Redesigning a minibinder against the CRP-like protein Clp

The target was the CRP-like protein Clp from Pseudomonadota: MHALHMLAGATLATIAAAAASARIEQLPRDARIFAQGSLARRACAVVTGSVRIVQTGCDGGQIICCFAARGESFGIAAMFNDARHSGDAIAVQPCTIASWSKAQLLDLIEASPRIAINLIGSVGHCLVESHNRVRELATQRCEQRIAHTLLRLAGQAGRDAAGHRAITIPLRRRDVAETAGTTLHTASRALAAWEKCGLLATCEQQLLIHDMPALVRIAHGDAA

The starting binder was: HETLEEFIEKIIDLIHYGPDHYSDPEEFKEELFELVEEYRKDNGKSLREVIREVLENLFKYFFN

Folding the sequences together gives this model.
Amino acid sequence: MHALHMLAGATLATIAAAAASARIEQLPRDARIFAQGSLARRACAVVTGSVRIVQTGCDGGQIICCFAARGESFGIAAMFNDARHSGDAIAVQPCTIASWSKAQLLDLIEASPRIAINLIGSVGHCLVESHNRVRELATQRCEQRIAHTLLRLAGQAGRDAAGHRAITIPLRRRDVAETAGTTLHTASRALAAWEKCGLLATCEQQLLIHDMPALVRIAHGDAA
Amino acid sequence: HETLEEFIEKIIDLIHYGPDHYSDPEEFKEELFELVEEYRKDNGKSLREVIREVLENLFKYFFN
């Protein structure tokens, strides 16, 4: 509970109130937290684990809209707009999810305005990221988009260790492809090439970035 | 009095051009808090009402 971003800087009393009112669910890998098209009735936060938000188009094609890492919130804007979820929320690994109704969340906000500030920040950054990704799809080559995807995940859920940056969300190559808006074959070839030249390494869905400057150059379109 | 439209534009400007939420989260939150409190007090609104307005209008701004 205290590690939730929405509770950052909150008092122990506020953290206790949030925990007391939360619905807590423990879900295995690949379990669905909510379905695309269902009514958004609750705001969610990742207590442990990670979540991917997946949108399926009318042609059956899937994209990953975003990930929610440990501590992050999801489903907030849709709930406040009484809207339907635009994607499935799927557990990437075994996870614990906390959720609140709109009334419960508003009561917490009334008791502690800092929660509202944290949530507005989270929603705002998600919307800006979504806008940036639309621009990337319109203007950039697949390798650039894959590099941007890895850089964003490293910023969102990265951990520095011994000269490397590890992405803490377990990623399949398919997850990279669906996030970057490309095919599994294209993403796999790019990742394999970068692994061969030592830019990154993969180990059972954990991605380690050894050469961040090189990845940044690829994202900017610098082939040289 | 500051209008809702003027206030939402300030929030959006902060998100785009202000401190980064991931790299400077506390500075971002402090600036956001100041904007919210100024608007709320200037308009005699409850925090509950202001937060609802922000969350509803951020979505509309990006997808209107």
């Amino acid at each position: 509970m205290h590690a939730l971003h929405m509770l950052a800087g909150a008092t122990l009393a506020t953290i206790a109130a949030a925990a007391a009112s939360a619905r807590i669910e423990q879900l295995p890998r690949d379990a669905r937290i909510f379905a695309q098209g269902s009514l958004a009735r609750r705001a969610c936060a990742v207590v442990t684990g990670s979540v991917r938000i997946v949108q399926t188009g009318c042609d059956g094609g899937q994209i990953i809209c975003c990930f929610a890492a440990r501590g992050e919130s999801f489903g907030i804007a849709a709930m406040f707009n009484d809207a339907r979820h635009s994607g499935d929320a799927i557990a990437v690994q075994p996870c614990t999810i906390a959720s609140w109704s709109k009334a419960q969340l508003l009561d917490l906000i009334e008791a502690s305005p800092r929660i509202a500030i944290n949530l507005i920040g989270s929603v705002g950054h998600c919307l800006v990221e979504s806008h940036n990704r639309v621009r990337e799809l319109a203007t950039q080559r697949c390798e650039q988009r894959i590099a941007h995807t890895l850089l964003r995940l490293a910023g969102q859920a990265g951990r520095d260790a011994a000269g490397h940056r590890a992405i803490t969300i377990p990623l399949r190559r398919r997850d990279v492809a669906e996030t970057a808006g490309t095919t599994l074959h294209t993403a796999s070839r790019a990742l394999a090439a970068w692994e061969k030249c030592g830019l990154l390494a993969t180990c059972e869905q954990q991605l380690l970035i050894h050469d961040m400057p090189a990845l940044v150059r690829i994202a900017h379109g610098d082939a040289a | 009095h500051e209008t809702l439209e003027e206030f939402i534009e300030k929030i959006i400007d902060l998100i785009h051009y202000g401190p980064d939420h991931y790299s400077d989260p506390e500075e971002f939150k402090e600036e956001l808090f100041e904007l919210v409190e100024e608007y709320r007090k200037d308009n005699g609104k409850s925090l509950r009402e202001v937060i609802r307005e922000v969350l509803e209008n951020l979505f509309k701004y990006f997808f209107n």

All structures were computed, so every effect on binding is a prediction rather than a measurement.

The first design made the replacement E56K in the binder's third helix, where the glutamate had only grazed target Phe80 and Asn81. The modelled interaction was essentially unchanged, and the starting sequence stayed. The lysine rested against target Asn81, and binder Arg52 met target Phe80, but neither contact brought a clear benefit.

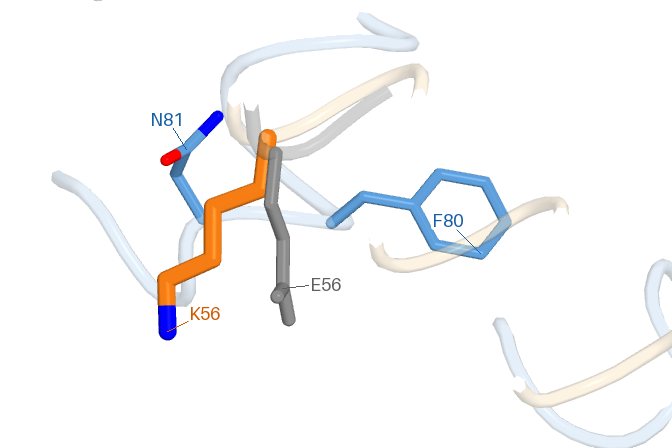
E56K beside target Phe80 and Asn81, with the old side chain gray, the new one orange and target residues blue. Dashes in these pictures mark polar contacts in a single prediction; the text follows the consensus of the predictions, so the two can differ.

In the first helix, I15L altered a residue lying against target Gly124 and Val128. The modelled interaction got stronger, making this the best design so far. Leucine retained only the Gly124 contact, so the contacts alone did not explain the gain. Its shape may have suited the binder's helix better.

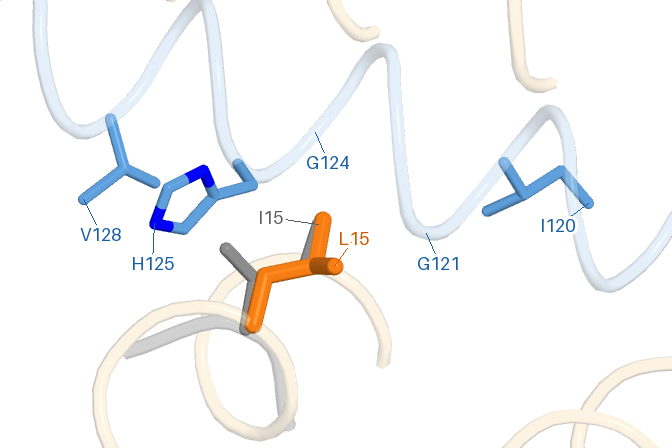
I15L with target Gly124, His125 and Val128.

With Leu15 in place, L55A shortened a third-helix side chain that touched target Phe80, Ile120 and Val123. The modelled interaction became far weaker, and the replacement was dropped. The binder could no longer be placed reliably on the target, probably because alanine left this hydrophobic patch unfilled.

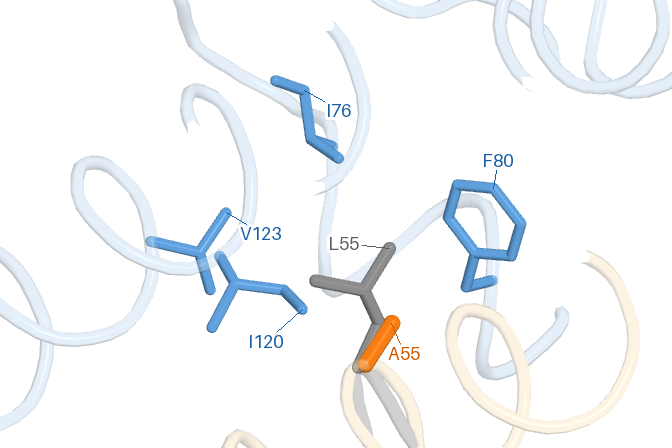
L55A laid onto the earlier design's pose, with target Phe80, Ile120 and Val123.

The next design carried L47M, also in the third helix, where leucine was in contact with target Pro113. This strengthened the modelled interaction and was kept. Methionine reached target Ile109 and Ala116 as well as Pro113, suggesting that a longer, flexible chain covered this nonpolar surface better. Elsewhere, binder Arg48 picked up target Glu110, while binder Lys29 lost its contact with target Ile117.

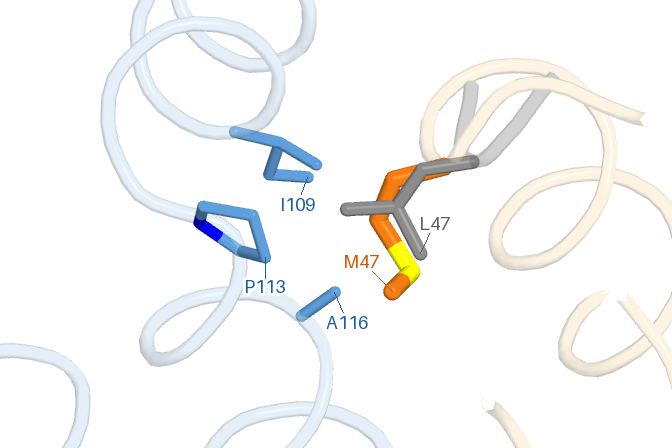
L47M with target Ile109, Pro113 and Ala116.

F33L exchanged a second-helix ring that leaned on target Ile117 for a smaller hydrophobic group. The modelled interaction held about level, so phenylalanine stayed. Leucine touched the same isoleucine, which apparently did not require an aromatic partner.

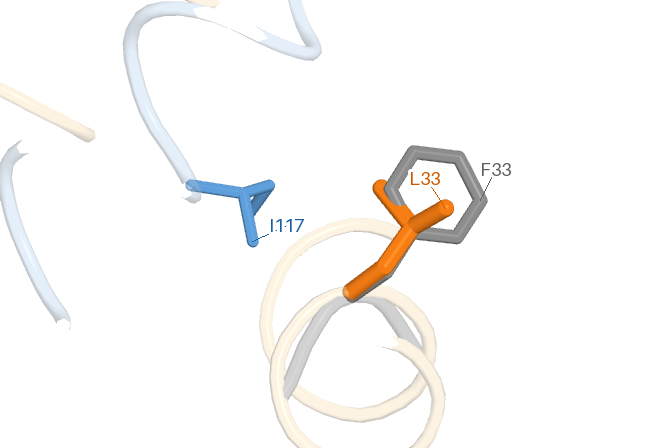
F33L beside target Ile117.

V54D put an aspartate in the third helix where valine had sat against target Ile120. The result was a much weaker modelled interaction, and valine was retained. No dependable bound arrangement emerged. The likely cause was the cost of burying a charge against a hydrocarbon side chain, perhaps compounded by aspartate's poor fit in helices.

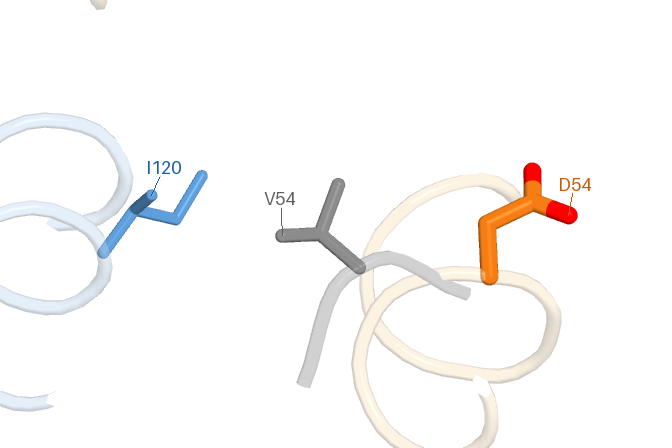
V54D superimposed on the earlier design's pose, beside target Ile120.

In the second helix, F28E replaced a phenylalanine that just brushed target Gly121. There was no appreciable change in the modelled interaction, and the design was set aside. The glutamate hydrogen-bonded to target His125, and binder Glu30 formed a salt bridge with target Arg114. These polar pairings may only have repaid the cost of displacing water.

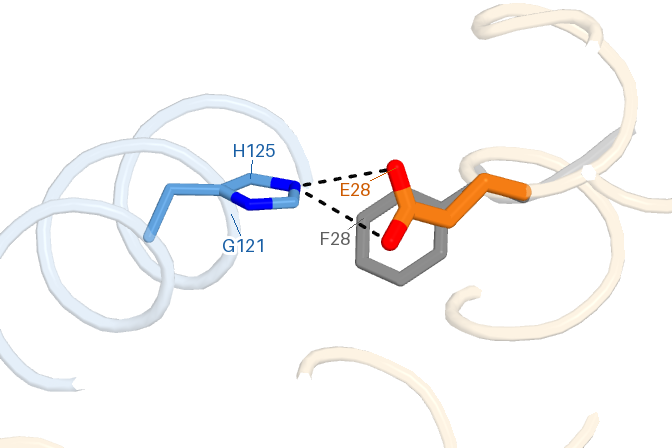
F28E with target Gly121 and His125.

K60R swapped one positive residue for another at a third-helix position with no persistent target contact. The modelled interaction stayed much the same, and lysine remained. Arginine found no steady partner either. Contacts of binder His16 with target Val128 and binder Arg52 with target Phe80 disappeared at little apparent cost.

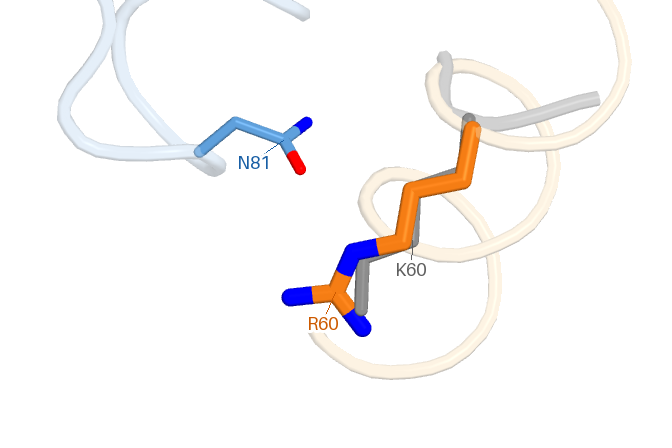
K60R with target Asn81.

One design paired F33E in the second helix with R48A in the third. Binder Phe33 had touched target Ile117, while binder Arg48 had lain along target Leu106 and Glu110 and formed a salt bridge with Asp107. Together they made the modelled interaction stronger, and both were carried forward. The new glutamate kept the Ile117 contact and added a salt bridge to target Arg114, whereas the alanine scarcely reached Leu106. Binder Arg52 also came near the similarly charged target Lys102. The new charge pair may have outweighed the lost one, but neither replacement was tested alone.

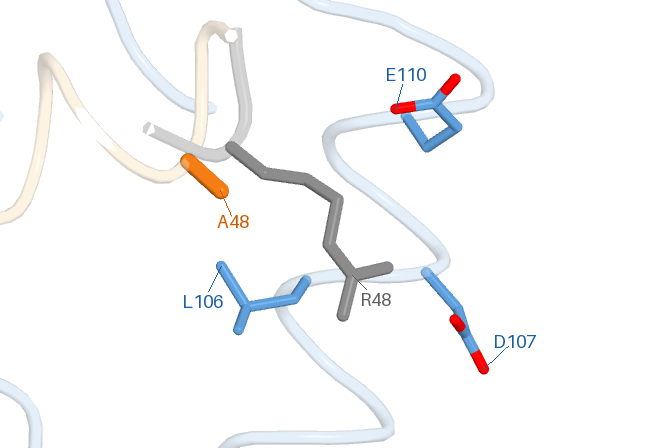
R48A with target Leu106, Asp107 and Glu110.

L55M returned to the third-helix leucine, which at this stage contacted target Phe80 and Val123. The modelled interaction strengthened, and this became the best design so far. Methionine held both contacts, added target Leu119 and Ile120, and made a backbone hydrogen bond with target Asn81. Binder Phe59 also met Asn81, while binder Lys29 approached another positive charge, target Arg114. Taken with the alanine result, this suggested that the patch rewarded a hydrophobic chain long enough to fill it.

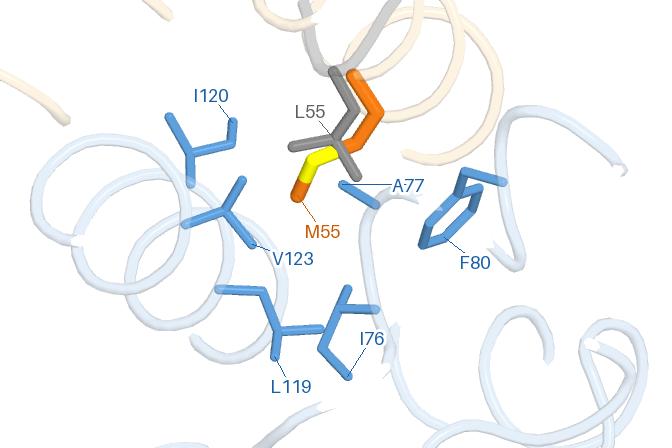
L55M among target Phe80, Leu119, Ile120 and Val123.

K29L in the second helix then came together with E56K and F59I in the third. Binder Lys29 had hydrogen-bonded to target Asn118 while sitting near target Arg114. Binder Glu56 had skimmed target Phe80 and Asn81, and binder Phe59 had rested on Asn81. The combination gave a stronger modelled interaction, and all three were kept. Leu29 only grazed target Arg114, Ile117 and Asn118, as Lys56 did Asn81. Ile59 settled against target Ala77 and Leu127, and binder Met55 also reached Ala77. Relief of charge repulsion and better nonpolar packing were both plausible causes. E56K had done little alone in an earlier background, but the contributions here could not be separated.

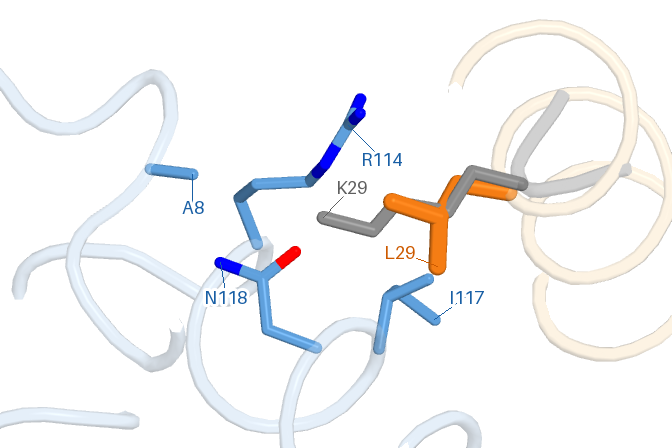
K29L with target Arg114, Ile117 and Asn118.

Another design combined E2M, at a loop position without a stable target contact, with R52Q, where the third-helix arginine lay against target Phe80. The modelled interaction hardly moved, and neither was adopted. Methionine found no partner, and glutamine kept the Phe80 contact. Binder Ala48 gained a backbone hydrogen bond with target Glu110 while binder Ile51 lost touch with target Ile120, changes that may have offset each other.

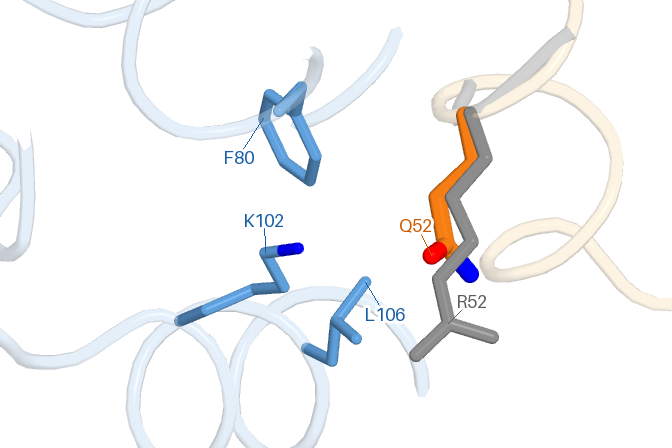
R52Q with target Phe80, Lys102 and Leu106.

H16Y enlarged a first-helix residue that by then had no consistent contact with the target. The modelled interaction grew stronger, and tyrosine joined the best design so far. It lay against target Val128 and hydrogen-bonded to target His131, so its longer reach probably helped by supplying both a nonpolar face and a polar tip. Binder Leu15 also gained target His125 and Val128, and binder His21 met His125, although binder Glu26 lost a salt bridge to target Arg114.

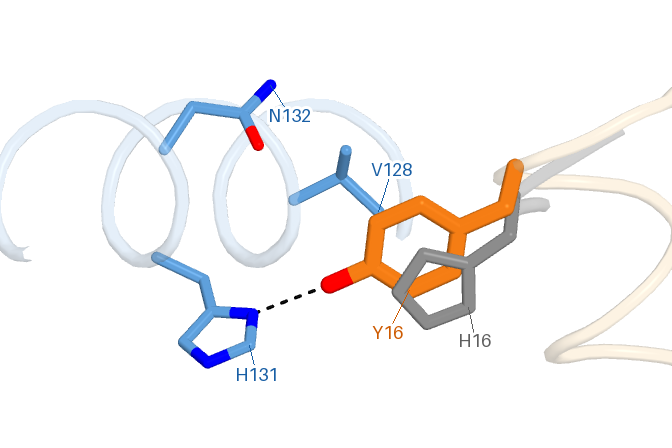
H16Y with target Val128, His131 and Asn132.

Y22F removed the hydroxyl from a loop tyrosine resting on target Gly155 and Gln156. This left the modelled interaction about where it was, and tyrosine stayed. Phenylalanine made the same contacts, implying that the ring was sufficient for them.

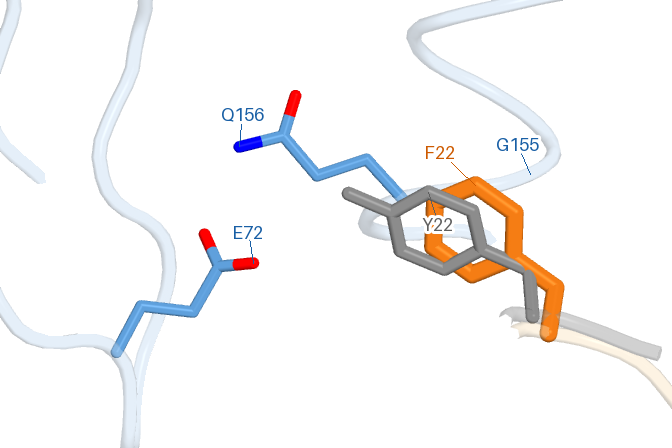
Y22F with target Glu72, Gly155 and Gln156.

L32Y introduced an aromatic ring in the second helix, where leucine touched target Ile117 and Ile120. The modelled interaction got weaker, so leucine was retained. Tyrosine kept Ile117 but lost Ile120. Binder Leu15 and Phe28 both came away from target His125, and binder Tyr22 shifted from target Gly155 to Glu72 and His125. The ring was probably too bulky for the site and disturbed the surrounding packing.

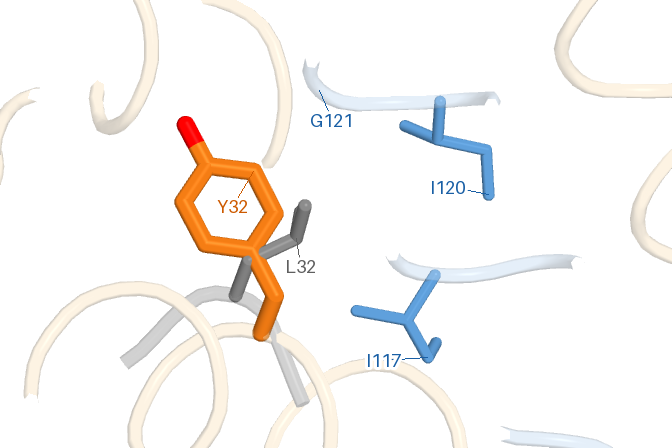
L32Y with target Ile117, Ile120 and Gly121.

The best design overall carried I15L, H16Y, K29L, F33E, L47M, R48A, L55M, E56K and F59I. Its modelled interaction was far stronger than that of the starting binder, and its interface was predicted with confidence.

Its sequence was: HETLEEFIEKIIDLLYYGPDHYSDPEEFLEELEELVEEYRKDNGKSMAEVIREVMKNLIKYFFN

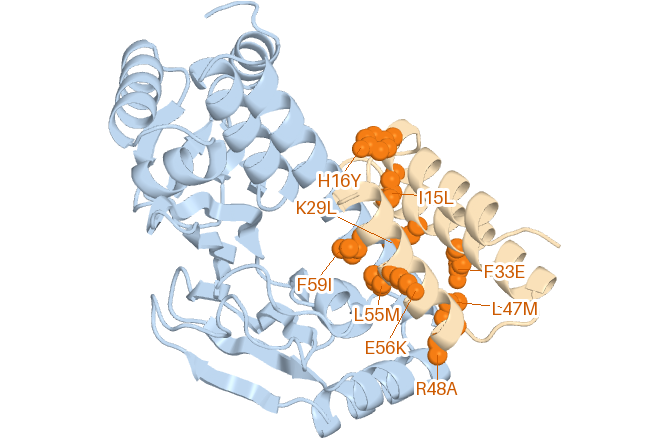
The final complex, with the target pale blue, the binder pale orange and side chains that differ from the start as orange spheres.

The predictions favored a binder that covered the hydrophobic surface around target Phe80, Ile109, Ile117, Ile120 and Val123 with well-fitted nonpolar side chains. Binder Leu32, Ile51 and Val54 served here, and methionine did better than leucine at positions 47 and 55. Further along, binder Leu58, Ile59, Phe62 and Phe63 gathered around target Leu127, though none was tested alone. In the first helix, the preferred residues were leucine at 15 and tyrosine at 16, the latter reaching target Val128 and His131.

Near target Arg114, the predictions favored designs with glutamate at binder position 33 and leucine in place of lysine at 29, although both arrived alongside other replacements. The single changes tried at binder positions 22, 28, 56 and 60 made little difference. The replacements to avoid, by these predictions, all lay around target Ile120: a very small side chain at binder position 55, a negative charge at 54 and a bulky polar ring at 32.